Target, the bacterial addiction module antidote protein of the HigA family: MITKRKPRHPGELIKRQYLEPLNMTITELAEILNVSRKTVSEIVNEQASVTPNMALRLARAFQTTPELWLNLQQKYDVWCAANESEAWKEISPINLQTC

Starting nanobody (VHH), numbered sequentially along the chain: QVQLVESGGALVQPGGSLRLSCAASGFTPGISVMRWYRQAPGKEREWVAGINLILDRKSYEDSVEGRFTISRDDARNTVYLQMNSLKPEDTAVYYCTKIEPSPNRITYIEYWGQGTQVTVSS

Co-folded model of the target and the binder:
Amino acid sequence: MITKRKPRHPGELIKRQYLEPLNMTITELAEILNVSRKTVSEIVNEQASVTPNMALRLARAFQTTPELWLNLQQKYDVWCAANESEAWKEISPINLQTC
Amino acid sequence: QVQLVESGGALVQPGGSLRLSCAASGFTPGISVMRWYRQAPGKEREWVAGINLILDRKSYEDSVEGRFTISRDDARNTVYLQMNSLKPEDTAVYYCTKIEPSPNRITYIEYWGQGTQVTVSS
């Protein structure tokens, strides 16, 4: 379901729910996740997506499921796509009924 | 469930020392931060010191830096606040907190102890 309000990017949740409360830097999280600082920075600044590999790493570090991360990313991406273009609205539903 | 129990609060003279303890019960392996706060009569609660337990990084409020030291004993699941050169303005109820990621949700949990009274007067 596409909502009117823009869903939060997973990177915003990393910042607000983990980095800020735990007084943890992007560099420190990158060390914990065993990835480059750039990788984490791009996600936290909402410039890159949480991939399945990153979802596994985040789930391991923070004791979540990878699906929680991937579902958030999917909701964000679909909303963005739906609001960046009108082309998908021009597609007619397929009528499978025949007489 | 994490429970925090502070101890070590007492009445001391100015210039004296105290060591506060914060014992955590329950197993919560992984990323966490423990902090000390204090609240003087008629004032708002203020942050005093903190330690990130996975990164072993310590931080202090300016007015206590150099006088207070936060430390840890992982074997006892205990964090300490060594308070030296105590002043009357350090009089407060001291609280221990623990912040950690919540399992199965993208959020955090914050636990608070009941507090321990520190009184510095002549």

All structures and outcomes described here were predicted by computation, and none was measured.

## Trial 1: P103N

P103N replaced a proline in the binder's CDR3 that only grazed target Gln63. Predicted binding was far worse than that of the parent, the starting design, which was kept. The variant could not be placed reliably on the target. With so little direct contact, the proline probably mattered by restricting the shape of the loop.

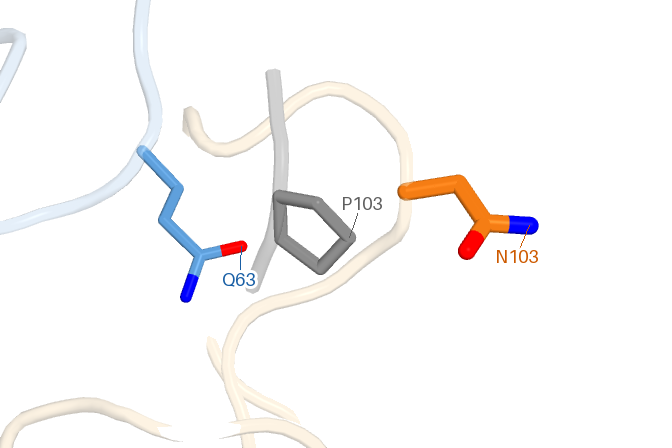
P103N overlaid on the parent's pose near target Gln63, with the old side chain gray, the new one orange and the target blue. Only one of the repeated predictions is pictured each time, with dashes for its possible hydrogen bonds; some don't hold up in repeat predictions, and the text doesn't count them.

## Trial 2: L55F+Y108A

L55F enlarged a CDR2 leucine lying against target Glu28, and Y108A truncated a CDR3 tyrosine resting on target Gln17 and Pro21. The pair was predicted to be highly detrimental to binding and was dropped. No dependable complex emerged. Removing the tyrosine's broad surface was a plausible cause, although the two effects could not be separated.

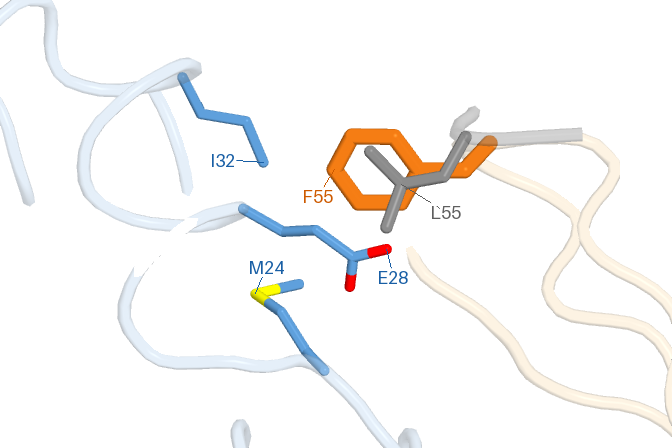
L55F with target Met24, Glu28 and Ile32.

## Trial 3: R105P

R105P changed a CDR3 arginine whose backbone formed a hydrogen bond with target Tyr18. It left the nanobody a much weaker predicted binder, with no well-defined binding mode, and was rejected. Proline lacks an amide hydrogen and restricts backbone rotation, so it may have distorted this stretch of the loop.

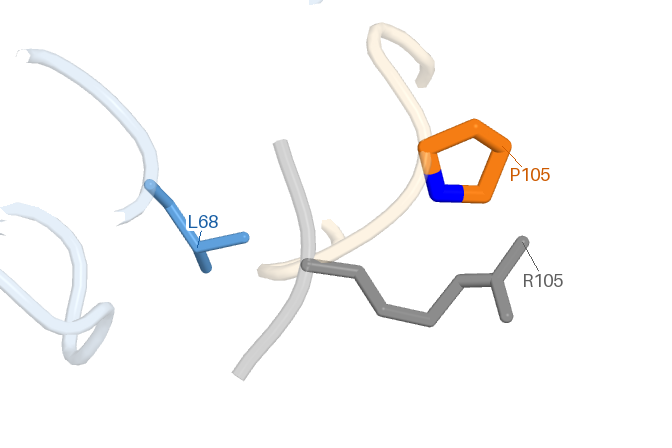
R105P overlaid on the parent's pose near target Leu68.

## Trial 4: P101D+Y108Q

In CDR3, P101D replaced a proline nestled against target Tyr18, Leu22 and Phe62, while Y108Q replaced the tyrosine on target Gln17 and Pro21. Given both, the nanobody was expected to bind far worse, and the parent stood. The bound geometry was uncertain. Burying a carboxylate among largely nonpolar side chains is costly, but the loss of the tyrosine could also have been responsible.

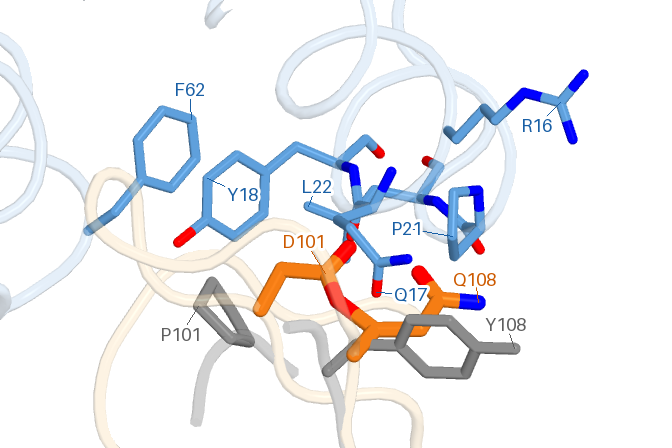
P101D+Y108Q overlaid on the parent's pose, with target Arg16, Gln17, Tyr18, Pro21, Leu22 and Phe62.

## Trial 5: Y108S

Y108S alone exchanged the CDR3 tyrosine covering target Gln17 and Pro21 for serine. The variant was predicted to be strongly affinity-lowering and was set aside. It gave no trustworthy pose. Serine retains a hydroxyl but was presumably too short to reach the surface that tyrosine occupied.

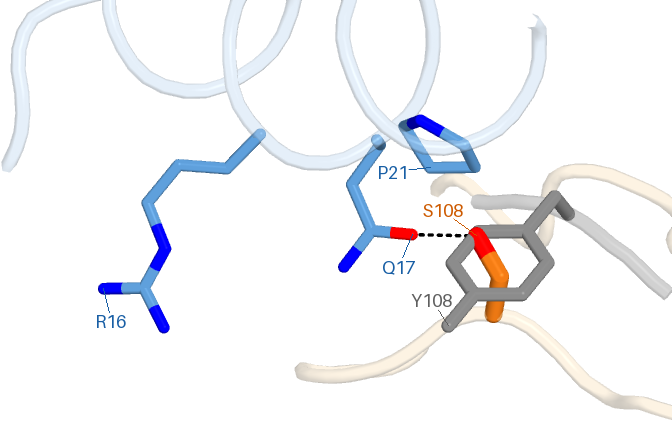
Y108S with target Arg16, Gln17 and Pro21.

## Trial 6: I99L

I99L swapped the CDR3 isoleucine contacting target Pro21 for its isomer. Computed affinity declined sharply, and isoleucine was retained. No reliable contacts could be assigned. Because size and hydrophobicity hardly changed, the result suggested a preference for the β-branched shape of isoleucine.

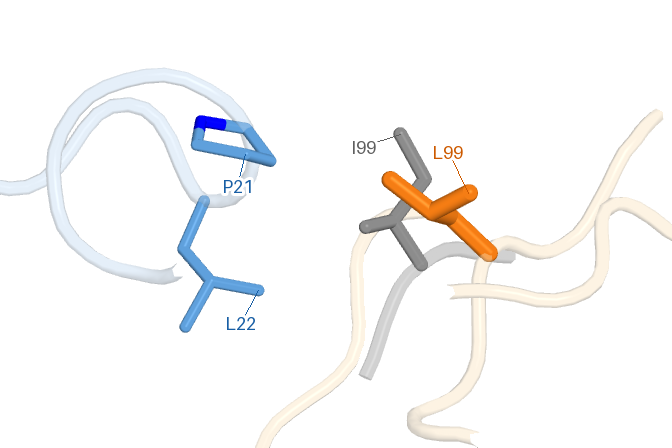
I99L with target Pro21 and Leu22.

## Trial 7: L55Y+I106P

L55Y altered the CDR2 leucine beside target Glu28, and I106P replaced a CDR3 isoleucine seated against target Tyr18, Trp69 and Leu72. Modelled binding was far worse than the parent's, and neither substitution was kept. The complex was poorly defined. Proline may have both underfilled this hydrophobic patch and bent the loop, though its effect was not isolated.

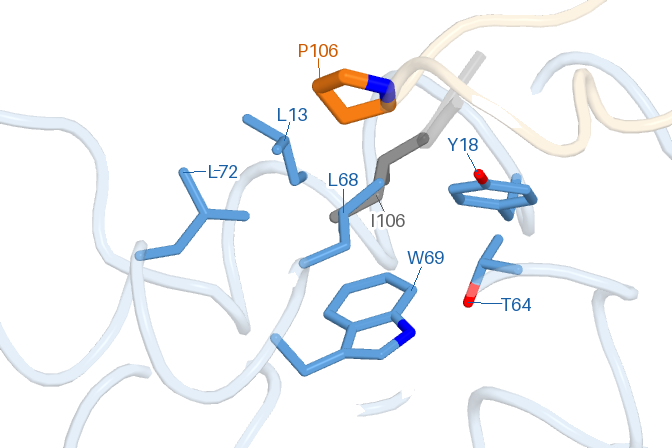
I106P with target Leu13, Tyr18, Thr64, Leu68, Trp69 and Leu72.

## Trial 8: V33L+I106F

V33L lengthened a CDR1 valine touching target Leu22, while I106F put an aromatic ring in place of the isoleucine on target Tyr18, Trp69 and Leu72. The combination was predicted to be very detrimental and was discarded. No credible pose was obtained. Both positions stayed hydrophobic, which pointed to a mismatch of size or shape at one or both.

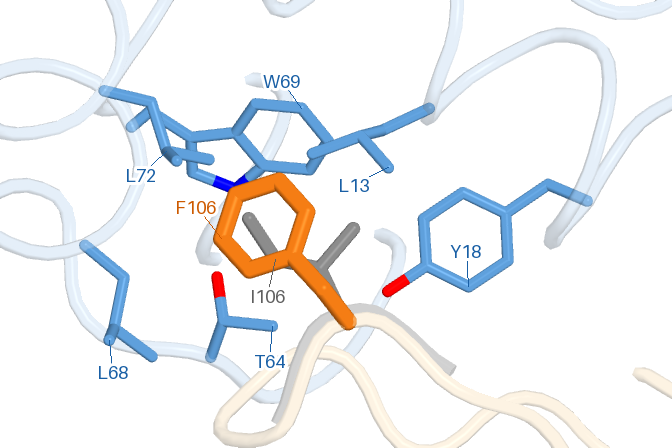
I106F overlaid on the parent's pose, with target Leu13, Tyr18, Thr64, Leu68, Trp69 and Leu72.

## Trial 9: R35M+T107S

R35M replaced a CDR1 arginine hydrogen-bonded to the backbone of target Pro21, and T107S trimmed a CDR3 threonine hydrogen-bonded to target Gln17. Together they left a much weaker predicted binder, which was not pursued. Its placement was unresolved. Methionine cannot reproduce arginine's hydrogen bond, whereas serine keeps a hydroxyl, making R35M the likelier but unproven cause.

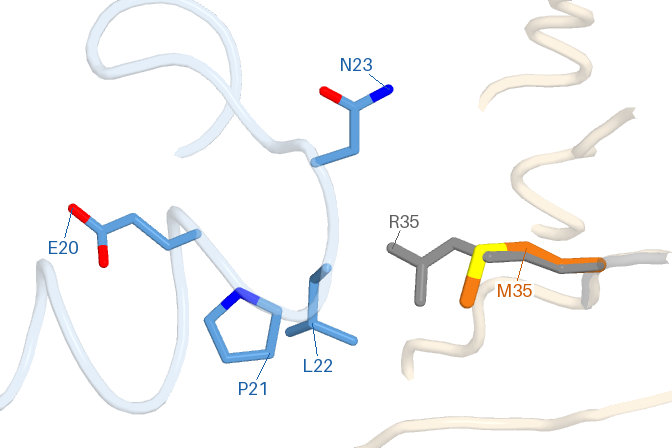
R35M overlaid on the parent's pose, with target Glu20, Pro21, Leu22 and Asn23.

## Trial 10: E100Q

E100Q neutralized a CDR3 glutamate in marginal contact with target Leu22. With this substitution the nanobody was expected to bind better, and the variant became the parent. Gln100 made the same slight contact, so the contacts did not explain the gain. Removing a negative charge may have eased the approach to a target surface bearing Glu20, Glu28 and Glu31.

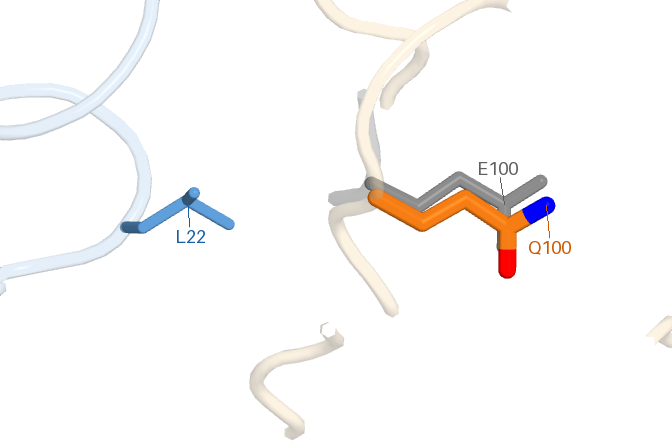
E100Q with target Leu22.

## Trial 11: Y108F

Y108F removed only the hydroxyl from the CDR3 tyrosine on target Gln17 and Pro21. The prediction classed it as strongly affinity-lowering, and tyrosine stayed. The variant had no settled binding mode. An aromatic ring alone was apparently insufficient, although the parent's contacts did not reveal what the hydroxyl contributed.

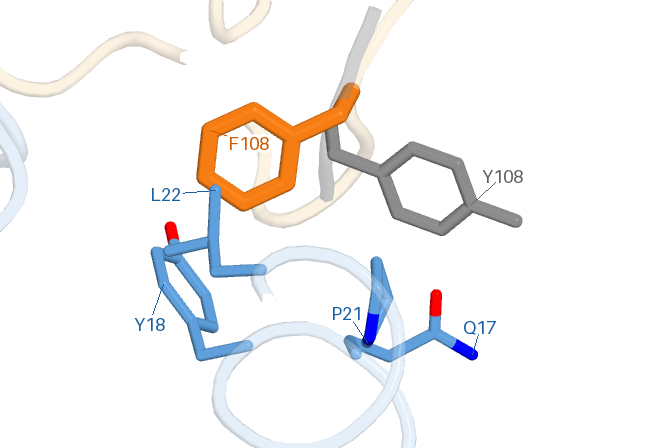
Y108F with target Gln17, Tyr18, Pro21 and Leu22.

## Trial 12: I99R

I99R introduced a long, charged side chain where the parent's CDR3 isoleucine met target Pro21 and Leu22. Predicted affinity fell steeply, and the substitution was rejected. No reliable complex was found. Arginine probably suited this nonpolar site in neither shape nor charge.

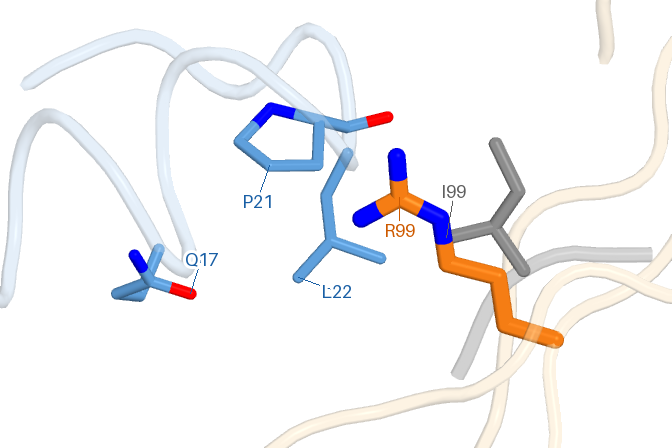
I99R overlaid on the parent's pose, with target Gln17, Pro21 and Leu22.

## Trial 13: N52L

N52L replaced a CDR2 asparagine that only brushed target Leu22 and Met24. Predicted binding was better than the parent's, and N52L was carried forward with E100Q. Leu52 settled against target Met24. Elsewhere, binder Leu55 gained contact with target Glu31, while binder Ile31 lost contact with target Leu22. Leucine likely offered the methionine a better nonpolar partner than the similarly sized amide had.

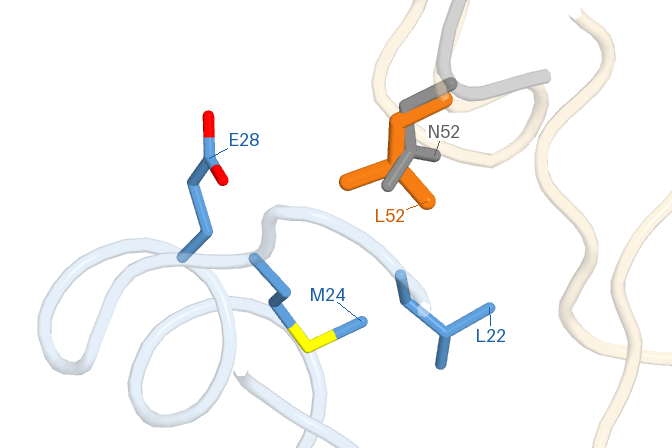
N52L with target Leu22, Met24 and Glu28.

## Trial 14: V33M+L55Y

V33M changed the CDR1 valine on target Leu22, and L55Y changed the CDR2 leucine now lying along target Glu28, Glu31 and Ile32. The pair was computed to be severely detrimental and was dropped. Without a dependable pose, the cause remained open. The longer methionine or the bulkier tyrosine may have crowded the target's helices.

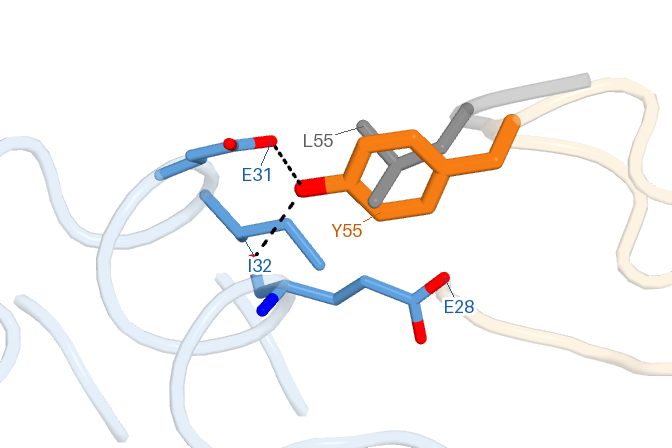
L55Y with target Glu28, Glu31 and Ile32.

## Trial 15: I99L+T107G

In CDR3, I99L reshaped the side chain on target Pro21 and Leu22, and T107G removed the one hydrogen-bonded to target Gln17. They left the nanobody a weaker predicted binder, so the parent was unchanged.

Leu99 kept both contacts, and the Gly107 backbone formed a hydrogen bond with target Tyr18. Binder Tyr108 gained target Tyr18 and Leu22, but binder Pro101 lost target Tyr18 and Phe62, and binder Leu55 lost target Glu31. Given trial 6, leucine was the more probable liability, perhaps by shifting CDR3.

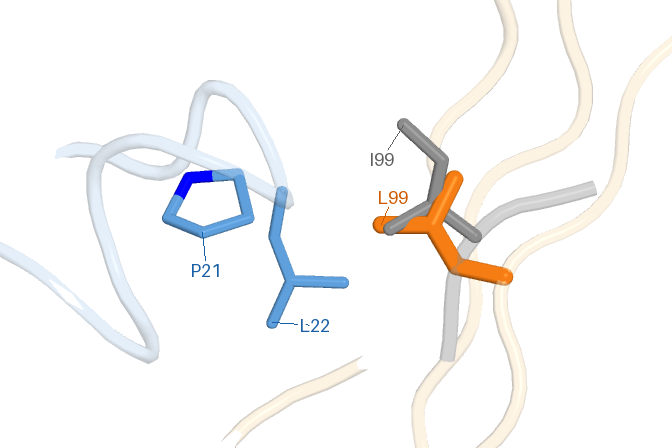
I99L with target Pro21 and Leu22.

## Trial 16: R105E

R105E reversed the charge of the CDR3 residue whose backbone bonded to target Tyr18. Given this substitution, the nanobody was expected to bind about as well as before, and the parent was retained. Glu105 preserved the hydrogen bond. Together with R105P, this suggested that backbone geometry mattered more here than side-chain charge.

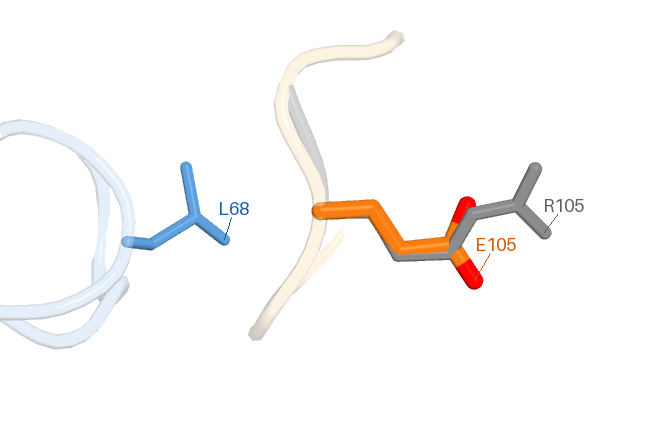
R105E with target Leu68.

## Trial 17: L55I+P103N

L55I moved the branch point of the CDR2 side chain on target Glu28, Glu31 and Ile32, while P103N replaced the CDR3 proline skimming target Gln63. The variant was predicted to be strongly affinity-lowering and was discarded. Its position on the target was uncertain. P103N had been damaging alone and could account for the loss, leaving the effect of L55I unknown.

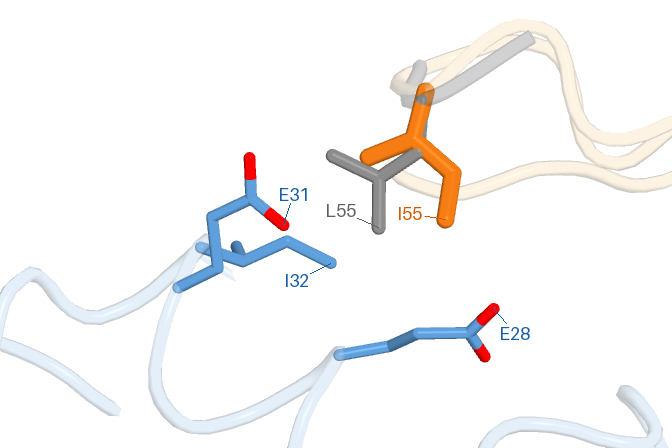
L55I with target Glu28, Glu31 and Ile32.

## Trial 18: V33I+T107G

V33I added a carbon to the CDR1 valine on target Leu22, and T107G removed the CDR3 side chain bonded to target Gln17. Predicted affinity improved, and both substitutions entered the parent.

Ile33 stayed against target Leu22, and the Gly107 backbone bonded to target Tyr18, while binder Arg105 lost its bond to that residue. Binder Ile31 and Ile106 regained target Leu22 and Leu72, respectively, whereas binder Leu55 lost target Glu31 and binder Ile99 lost target Leu22. Isoleucine may have added nonpolar surface while preserving valine's β-branching, and glycine may have let the loop reseat. Neither was tested alone.

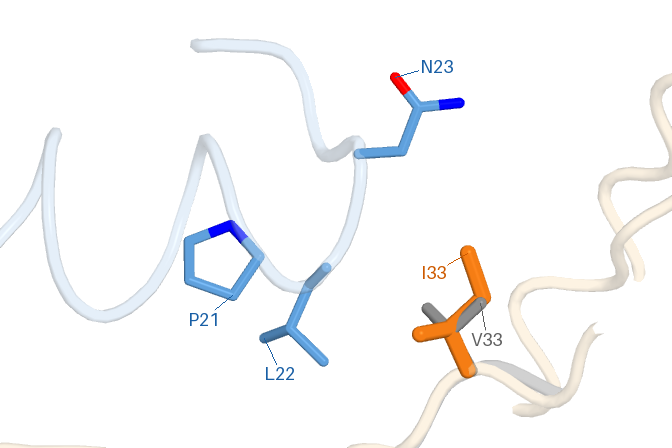
V33I with target Pro21, Leu22 and Asn23.

## Trial 19: I99W+G107M

I99W enlarged the CDR3 isoleucine on target Pro21, and G107M added a side chain to the glycine bonded to target Tyr18. Modelled binding was far worse than the parent's, and the pair was rejected.

Trp99 still met target Pro21, but Met107 lacked the hydrogen bond and only grazed target Gln17 and Tyr18. Binder Tyr108 shifted from target Gln17 to Tyr18 and Leu22, and binder Ile106 reached target Leu13. Binder Ile31 and Pro101 lost target Leu22 and Tyr18, respectively. Added bulk at either position probably displaced the loop.

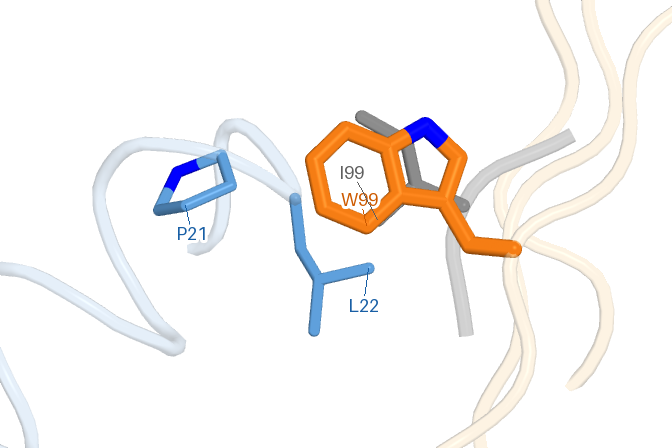
I99W with target Pro21 and Leu22.

## Final design

The best design carried V33I+N52L+E100Q+T107G. It was predicted to bind far better than the starting design, with a confidently modelled interface.

Final sequence: QVQLVESGGALVQPGGSLRLSCAASGFTPGISIMRWYRQAPGKEREWVAGILLILDRKSYEDSVEGRFTISRDDARNTVYLQMNSLKPEDTAVYYCTKIQPSPNRIGYIEYWGQGTQVTVSS

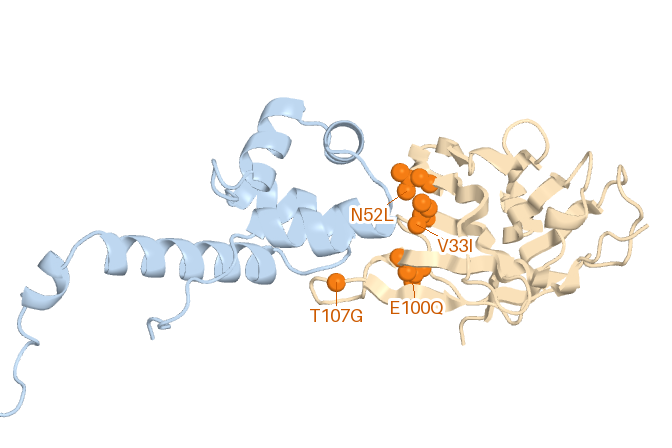
The final complex, with the target pale blue, the binder pale orange and the side chains that differ from the start as orange spheres.

## What the predictions favored

The predictions favored closely fitted nonpolar side chains over target Pro21, Leu22, Met24, Ile32 and Phe62. The binder supplied these through Ile31 and Ile33 in CDR1, Leu52, Ile54 and Leu55 in CDR2, and Ile99 and Pro101 in CDR3. Binder Ile106 covered target Tyr18, Trp69 and Leu72, and binder Tyr108 lay on target Gln17 and Pro21.

Polar contacts accompanied this packing. Binder Arg35 and Arg57 bonded to the target backbone at Pro21 and Asn23, and Arg57 also formed a salt bridge with target Glu28. The binder's backbone engaged target Gln63 through Pro29 and Asn104, and target Tyr18 through Gly107.

Single substitutions in the binder supported leucine over asparagine at 52, glutamine over glutamate at 100, and retention of Ile99, Pro103 and Tyr108. Even the conservative I99L and Y108F were disfavored. Position 105 tolerated charge reversal but not proline. Combined substitutions argued, less firmly, against leucine or methionine at 33, loss of Arg35, aromatics at 55, aspartate at 101, proline or phenylalanine at 106, and added bulk at 99 and 107.